Interviewer: What is the target, and where is the site?

Designer: It is a class I SAM-dependent methyltransferase from Halomonas, possibly just one domain. The site spans helices, strands and loops, mixing charged and hydrophobic side chains. All the structures and outcomes here are model predictions, untested by experiment.

Interviewer: The target sequence is: MNHGTYYERSKQLDLYPHLRESVERLTGELPRTAIDMGCGAGRNALFLVERGYRVHAFDHHPLAIERLQEAGKAHLGSSLFTSQARFDEFEYPPASLITACMSLFFCHPDVFTTVWHRLTQSLSSGGMFCGHFMGPDDTWAQDESRHLTIHTPATLSTLFADDYHVITLQEQSRAGMTLMGKNKHWHTYSAILQKR

The starting binder, a nanobody, is: QVQLVESGGGLVQAGGSLRLSCAASGSSLRFYIIGWYRQAPGKQRDFLAVITTDGSTEYADSVKGRFTISRDNAKNTAYLQMNSLKVEDTAVYYCAAQFPFDFPTIYWGQGTQVTVSS

Folding the sequences together gives this model.
Amino acid sequence: MNHGTYYERSKQLDLYPHLRESVERLTGELPRTAIDMGCGAGRNALFLVERGYRVHAFDHHPLAIERLQEAGKAHLGSSLFTSQARFDEFEYPPASLITACMSLFFCHPDVFTTVWHRLTQSLSSGGMFCGHFMGPDDTWAQDESRHLTIHTPATLSTLFADDYHVITLQEQSRAGMTLMGKNKHWHTYSAILQKR
Amino acid sequence: QVQLVESGGGLVQAGGSLRLSCAASGSSLRFYIIGWYRQAPGKQRDFLAVITTDGSTEYADSVKGRFTISRDNAKNTAYLQMNSLKVEDTAVYYCAAQFPFDFPTIYWGQGTQVTVSS
């Protein structure tokens, strides 16, 4: 019964305001069906379940899925559906809301265009996407062995042009730290998009 | 969401040993990377040790060979074994947990005081 506590730490995740805003912009007639891409601990998935969504959450890492299944046990098979899958392995169901909080830039560049097309096709007209993209000044963007998908404002403009109205696109550049005390510079773009 | 409570601190003579415990609730500790940190008065919080979900460990140079991090997932508890304690080890010791996919959130305990007397 800790319905409010798992959201309190989300102030460091700029997407929680954008996820809440995306939900608020979805009024009325679209089915409450969502995809949580790279769901991690399941914070966003569980938030959406509490808002009456049927949520399809996936992550490639088995511990993420185990954690989410533990936390959302009461909802499994009814309003919460989990999959262990990579971005290009997941079968994207129709959805009115897609969120990719701090996750989509882990999609390998070689498959990103295919993944973007698939998620865009699954999203209903008038549906919402909210998520993060990684910019070139991020500490991790300098490491080619990570195979991250990196964007600039220009490449994001091109990515969104045909299928989306851009509601919000915010750049964030800030210092952070890993658990091992290593400095990490975060360079991200946080977006709210509405599908045409 | 995991909550962490440290225990096992106290007063110990230099050269002695203590074992700190970090009891977790609200989630299974097996999902988390676990770290130990300390903070002496007027100083910043210092990294000491980390243990990953697969059991790999890393230590700060200042404690390598003297401190050992471990976990007991059955008891939902992590430990820091501290041997050959020195006066400069006097600090508040903190346990920390991070779910490896939930950036940048780190969950902290409230700390336990360790005082090493000469």
């Amino acid at each position: 019964m800790n319905h409010g506590t798992y959201y309190e730490r989300s102030k460091q995740l700029d997407l929680y305001p954008h996820l809440r805003e995306s939900v608020e912009r979805l009024t009325g007639e679209l089915p409450r069906t969502a995809i949580d891409m790279g769901c991690g601990a399941g914070r966003n998935a569980l938030f959406l379940v509490e808002r009456g969504y049927r949520v399809h959450a996936f992550d490639h890492h088995p511990l993420a899925i185990e954690r989410l299944q533990e936390a959302g046990k009461a909802h499994l098979g009814s309003s919460l559906f989990t999959s262990q899958a990579r971005f290009d392995e997941f079968e994207y169901p129709p959805a009115s809301l897609i969120t990719a909080c701090m996750s989509l830039f882990f999609c390998h560049p070689d498959v990103f265009t295919t993944v973007w097309h698939r998620l865009t096709q699954s999203l209903s007209s008038g549906g919402m996407f909210c998520g993060h993209f990684m910019g070139p000044d991020d500490t991790w963007a300098q490491d080619e062995s990570r195979h991250l998908t990196i964007h600039t404002p220009a490449t994001l403009s091109t990515l969104f042009a045909d299928d989306y109205h851009v509601i919000t696109l915010q750049e964030q550049s800030r210092a952070g730290m890993t658990l091992m005390g290593k400095n990490k510079h975060w360079h991200t773009y946080s977006a709210i998009l509405q599908k045409r | 969401q995991v909550q962490l409570v440290e225990s096992g601190g106290g007063l110990v003579q230099a050269g002695g040993s203590l074992r700190l415990s970090c009891a977790a609730s609200g989630s299974s500790l097996r999902f988390y990377i676990i770290g130990w940190y300390r903070q002496a008065p007027g100083k910043q919080r210092d990294f000491l040790a980390v243990i990953t979900t697969d059991g790999s460990t890393e230590y700060a140079d200042s404690v390598k060979g003297r401190f050992t991090i471990s976990r007991d997932n059955a008891k939902n508890t992590a430990y820091l074994q501290m041997n050959s304690l020195k006066v400069e080890d006097t600090a508040v010791y903190y346990c920390a947990a991070q779910f490896p996919f939930d950036f940048p959130t780190i969950y902290w305990g409230q700390g336990t005081q360790v005082t090493v007397s000469s």

Numbering runs sequentially along each chain, without an antibody scheme. What does p.Gly35Thr + p.Thr105Ala do?

Designer: Substitutions always refer to the binder, here its CDR1 and CDR3 loops. The start has no reliable pose, so neither residue has known partners. The modelled interaction gets weaker, and with the mutant also unplaced, contacts cannot explain why.

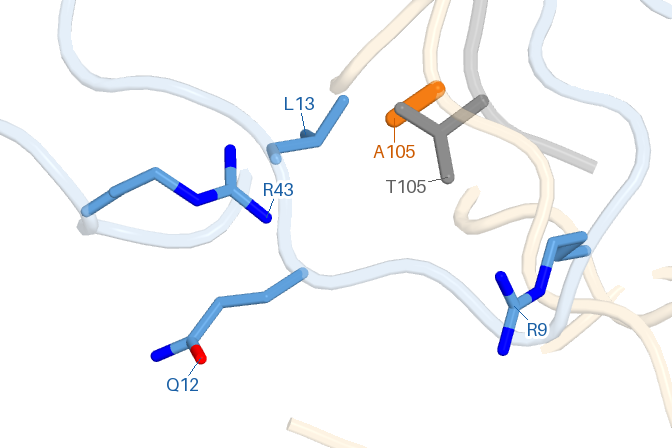
Close-up of p.Thr105Ala near target Arg9, Gln12, Leu13 and Arg43, with the old side chain gray, the new one orange and target residues blue. Each close-up shows one of several predicted models, with close polar atoms joined by dashes; some don't hold up in repeat predictions, and the text doesn't count them.

Interviewer: What about p.Tyr32Phe + p.Ile34Leu?

Designer: Both are in CDR1, with no established contacts. The modelled interaction stays about the same. Phe32 rests against target Arg67 and Leu34 grazes target Leu179, but we keep the start.

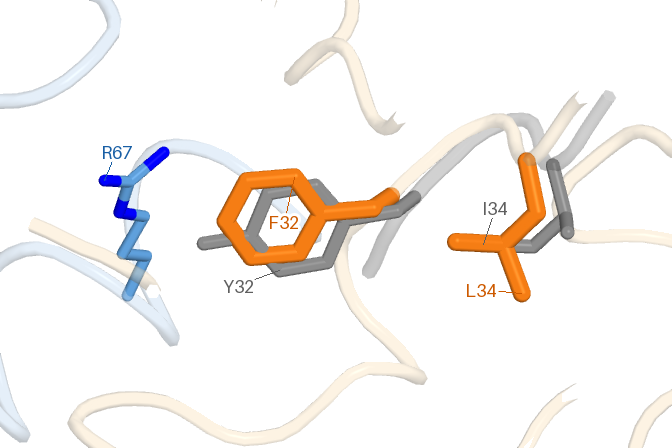
Substitutions p.Tyr32Phe + p.Ile34Leu, with target Arg67.

Interviewer: And p.Val50Ile + p.Phe99Tyr?

Designer: These add a methylene in CDR2 and a hydroxyl in CDR3, where partners are unknown. The result is a weaker modelled interaction, with no dependable pose to interpret.

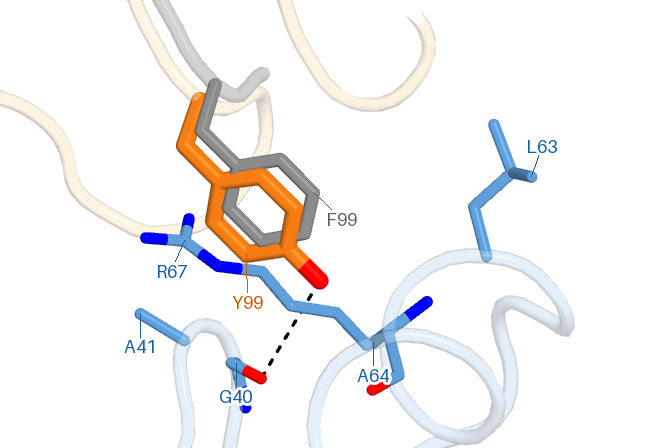
Substitution p.Phe99Tyr, with target Ala41, Leu63, Ala64 and Arg67.

Interviewer: How does p.Phe31Gly + p.Asp102Glu fare?

Designer: It removes a CDR1 ring and lengthens a CDR3 acid, neither yet placed on the target. The modelled interaction weakens. The pose remains uncertain, and either substitution could be responsible.

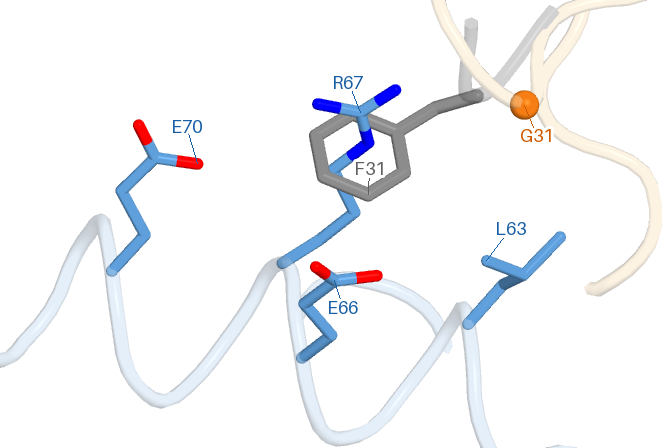
Substitution p.Phe31Gly, with target Leu63, Glu66, Arg67 and Glu70.

Interviewer: What about p.Phe31Leu + p.Tyr32Asp + p.Asp102Gln?

Designer: Two CDR1 rings go, and a negative charge moves from CDR3 to CDR1, all at positions without assigned contacts. This mutant's modelled interaction is weaker too, and no trustworthy pose offers a reason.

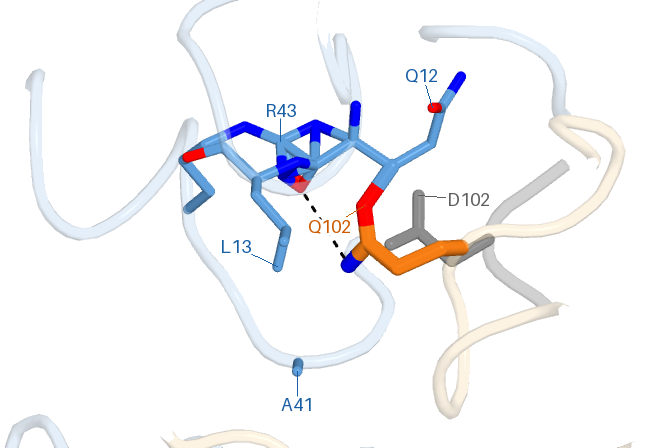
Substitution p.Asp102Gln, with target Gln12, Leu13, Ala41 and Arg43.

Interviewer: And p.Ile34Leu + p.Phe99Tyr + p.Phe101Tyr?

Designer: This reshapes a CDR1 side chain and adds hydroxyls to two CDR3 rings, whose partners are unresolved. The modelled interaction gets weaker, again without a settled pose.

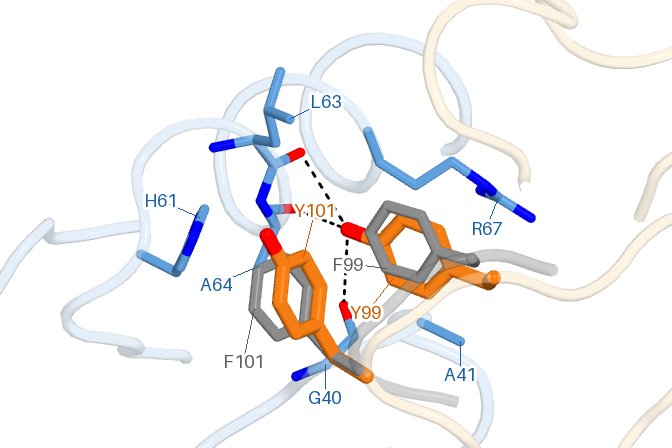
Substitutions p.Phe99Tyr + p.Phe101Tyr, with target Gly40, Ala41, His61 and Arg67.

Interviewer: What does p.Phe101Leu do alone?

Designer: It exchanges that unplaced ring for a smaller hydrophobic group. The modelled interaction is essentially unchanged. Leu101 only brushes target His60 and Phe106, and the start remains the working design.

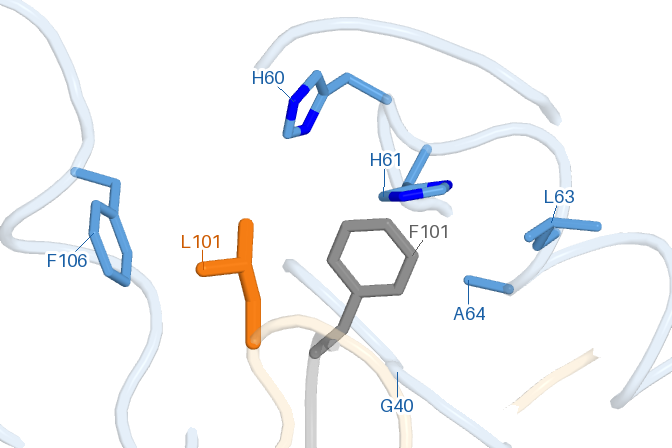
Substitution p.Phe101Leu, with target His60, His61, Leu63 and Phe106.

Interviewer: And p.Pro104His?

Designer: This CDR3 proline has no defined partner. Replacing it makes the modelled interaction much stronger, and the mutant becomes the working design. The binder now has a credible pose, with His104 against target Met102. Proline restricts the backbone, so its removal may let the loop fit, while histidine's flat ring may suit the flexible methionine.

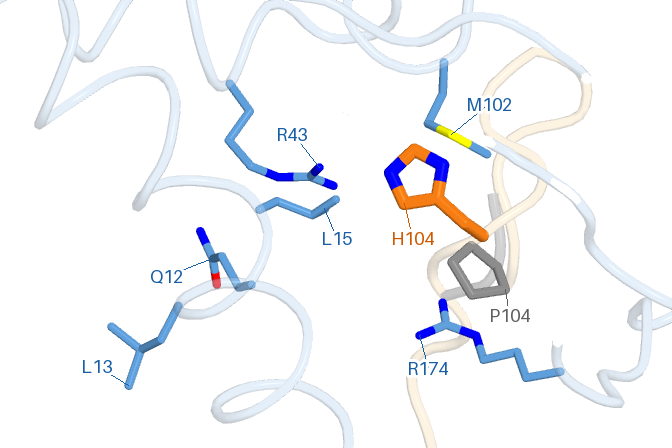
Substitution p.Pro104His, with target Leu13, Arg43, Met102 and Arg174.

Interviewer: What happens with p.Phe31Ser + p.Tyr32Lys + p.Phe101Trp?

Designer: In the working design, Phe31 lies across target Leu63, Glu66, Arg67 and Glu70, and Tyr32 skims Arg67. Phe101 nestles against target Gly40, Ala41, His61, Leu63 and Ala64. The modelled interaction becomes far weaker.

Ser31 keeps only Leu63, Lys32 has no lasting partner, and Trp101 adds Arg67 to its predecessor's contacts. The pose shifts: binder Ala96 meets target Leu179, but Phe47 leaves target Met180 and Phe99 leaves Ala41. Lost coverage of the helix is one plausible cause, though the substitutions cannot be separated.

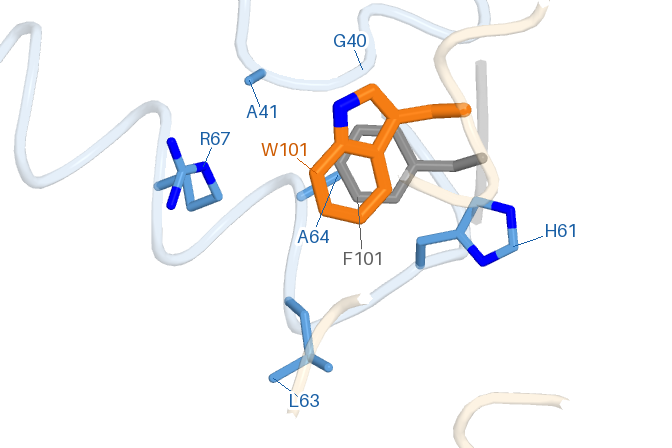
Substitution p.Phe101Trp, with target Gly40, Ala41, His61, Leu63, Ala64 and Arg67.

Interviewer: How about p.Arg30Tyr + p.Phe103His?

Designer: Arg30 in CDR1 forms a salt bridge with target Glu66, while Phe103 in CDR3 contacts target Phe106, Trp140 and Trp186. The modelled interaction gets stronger, so both substitutions carry forward.

Tyr30 hydrogen-bonds to Glu66 and lies against it and Leu63. His103 retains Phe106 and Trp140 but loses Trp186. Tyrosine may suit a spot where an acid adjoins a hydrophobic side chain, but the gain belongs to the pair.

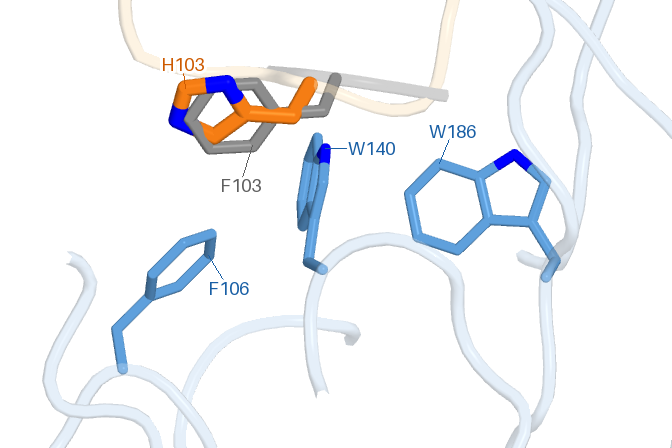
Substitution p.Phe103His, with target Phe106, Trp140 and Trp186.

Interviewer: And p.Phe31Tyr + p.Ile106Trp?

Designer: Phe31 covers target Leu63, Glu66, Arg67 and Glu70, and Ile106 in CDR3 touches target Leu179. The modelled interaction strengthens, giving a new working design.

Tyr31 gives up Leu63 but hydrogen-bonds to Glu70, and Trp106 spreads over target Met177, Thr178 and Leu179. The pose moves, taking binder Val50 off target Met180. Either the hydroxyl meeting an acid or the broader ring covering a hydrophobic stretch could account for the gain.

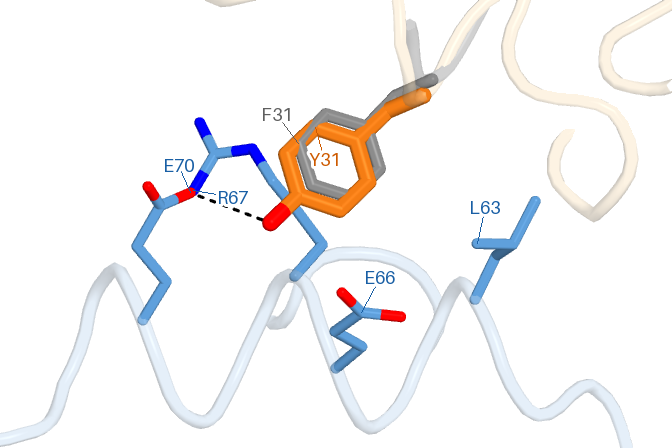
Substitution p.Phe31Tyr, with target Leu63, Glu66, Arg67 and Glu70.

Interviewer: What about p.Tyr30Phe + p.Glu58Asp + p.Phe99Val?

Designer: Tyr30 touches target Leu63 and bonds to Glu66, Glu58 in CDR2 leans on target Met180, and Phe99 meets target Ala41. The modelled interaction gets much weaker.

Phe30 retains only Leu63, Asp58 loses steady contact, and Val99 touches Ala41 and Ala64. As the binder shifts, its Ser27 and Tyr32 gain hydrogen bonds to target Glu70 and Arg67. However, Tyr31 loses its Glu70 bond, and Phe101 leaves Gly40 and Ala41. Those losses, along with the Glu66 bond, probably outweigh the gains.

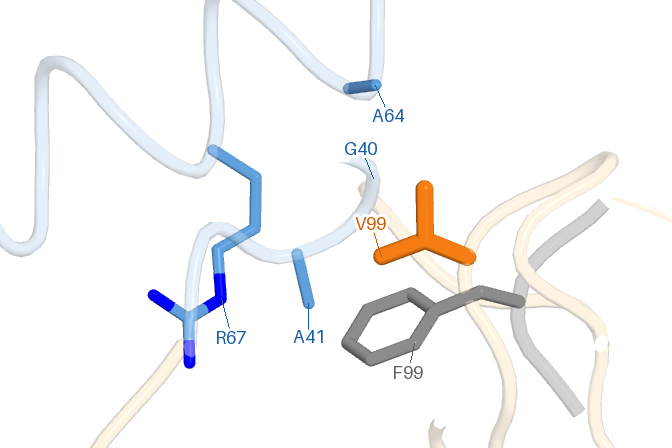
Substitution p.Phe99Val, with target Gly40, Ala41, Ala64 and Arg67.

Interviewer: What does p.Val50Tyr do?

Designer: Val50 has no consistent target contact in the working design. With tyrosine there, the modelled interaction is weaker. The ring reaches target Met180, but the pose changes and framework Tyr37 loses target Met177. The new contact may come at the expense of the existing fit.

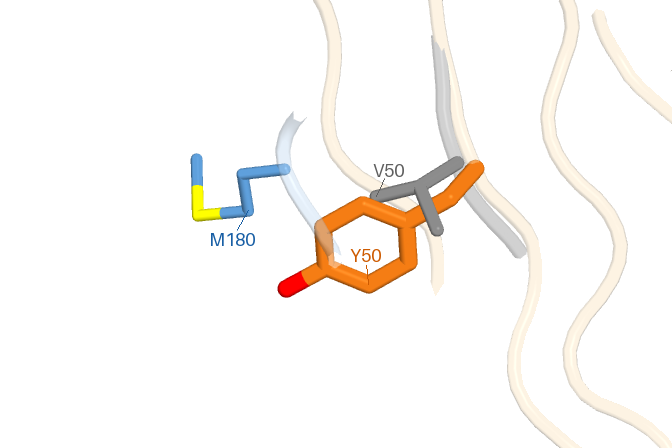
Substitution p.Val50Tyr, with target Met180.

Interviewer: And p.Ile34Val?

Designer: Ile34 has no regular partner on the target. The modelled interaction holds about level. Val34 has none either, which probably explains why the trim matters so little. Ile34 stays.

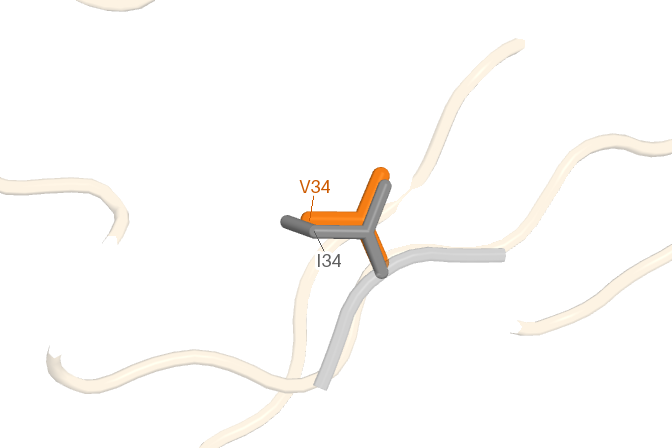
Substitution p.Ile34Val, with no target residue close enough to draw.

Interviewer: How does p.Val50Tyr + p.Phe99Tyr + p.His104Trp fare?

Designer: Val50 lacks a steady partner, Phe99 touches target Ala41, and His104 contacts target Met102 and Trp186. The modelled interaction gets stronger, and all three enter the working design.

Tyr50 now meets target Leu179. Tyr99 keeps Ala41 and adds packing and a hydrogen bond with target Arg67, while Trp104 holds the same partners with a larger ring. In the shifted pose, binder His103 gains Trp186 and Glu58 leaves Met180.

Tyr50 alone weakened the modelled interaction, as did both earlier mutants containing Tyr99. Their value may depend on the surrounding residues and pose, or Trp104 may supply the gain.

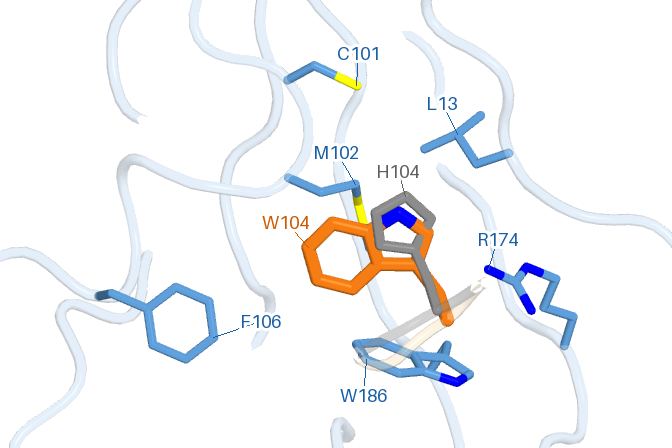
Substitution p.His104Trp, with target Cys101, Met102, Phe106 and Trp186.

Interviewer: What about p.Tyr31Lys + p.Tyr107Asp?

Designer: Tyr31 spans target Leu63, Glu66, Arg67 and Glu70, hydrogen-bonding to the last. Tyr107 in CDR3 rests on target Tyr6. A far weaker modelled interaction results.

Lys31 forms a salt bridge with Glu70 but also presses against the positively charged Arg67, and Asp107 holds no steady contact. The binder repositions, with Ile33, Tyr37 and Phe47 finding new partners among target Met177, Leu179 and Met180, while Tyr30 loses Leu63 and Glu66. Charge repulsion and lost aromatic packing may both contribute.

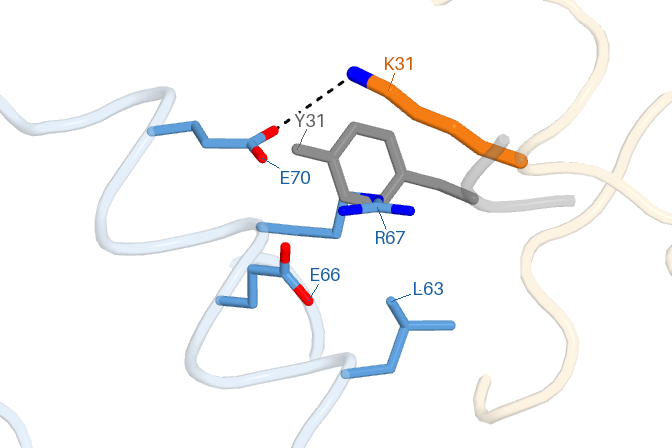
Substitution p.Tyr31Lys, with target Leu63, Glu66, Arg67 and Glu70.

Interviewer: And p.Ser27Leu + p.Tyr31Leu + p.Tyr107Asn?

Designer: Ser27 in CDR1 grazes target Arg67, and the two tyrosines have the contacts just described. The modelled interaction weakens sharply, and no reliable pose remains. Removing both rings again is a plausible cause, although Leu27 could also matter.

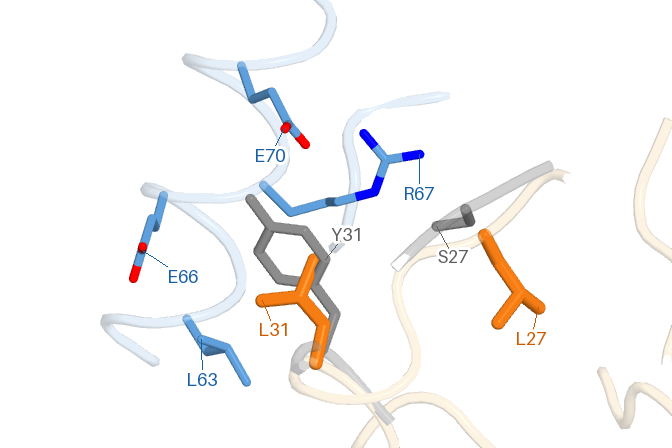
Substitutions p.Tyr31Leu + p.Ser27Leu, overlaid on the earlier design's pose, with target Leu63, Glu66, Arg67 and Glu70.

Interviewer: Which design is best overall?

Designer: The one carrying p.Arg30Tyr + p.Phe31Tyr + p.Val50Tyr + p.Phe99Tyr + p.Phe103His + p.Pro104Trp + p.Ile106Trp. Its modelled interaction is far stronger than the start's, and its interface is predicted with confidence.

Its sequence is: QVQLVESGGGLVQAGGSLRLSCAASGSSLYYYIIGWYRQAPGKQRDFLAYITTDGSTEYADSVKGRFTISRDNAKNTAYLQMNSLKVEDTAVYYCAAQYPFDHWTWYWGQGTQVTVSS

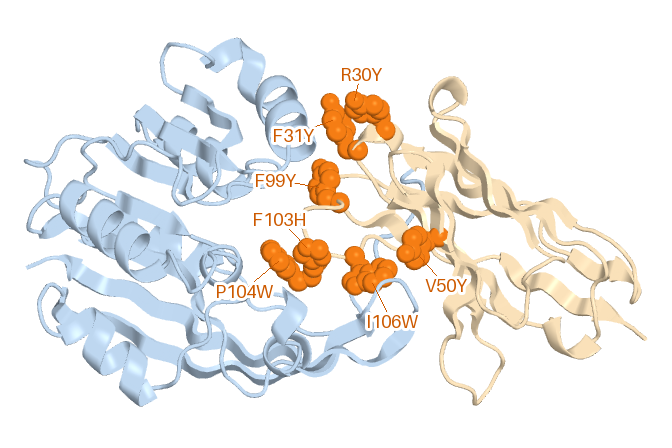
The whole final complex, with the target pale blue, the binder pale orange and side chains that differ from the start as orange spheres.

Interviewer: What does this target want from a binder?

Designer: The predictions favor aromatic side chains, with hydroxyls where the target is charged. Tyrosines at binder positions 30, 31 and 99 supply both packing and hydrogen bonds to target Glu66, Glu70 and Arg67, respectively. Beside them, binder Pro100 and Phe101 fit against His61 and Leu63, with Phe101 also covering Gly40, Ala41 and Ala64.

Rings are also favored further along CDR3. His103 meets target Phe106, Trp140 and Trp186, Trp104 meets Met102 and Trp186, and Tyr107 meets Tyr6, to which the backbone of Trp106 hydrogen-bonds. The target stretch from Met177 to Met180 takes hydrophobic cover from binder Ile33, Tyr50 and Trp106, plus framework Tyr37, Phe47 and Trp108. Tyr37 also bonds to the Leu179 backbone.

The clearest thing to avoid is proline at binder position 104. The predictions also disfavor nonaromatic residues at 31 and 107, including a positive charge beside target Arg67, and losing the hydroxyl at 30, although those changes appear only in combinations. Bulk at position 50 is favored only alongside the changes at 99 and 104.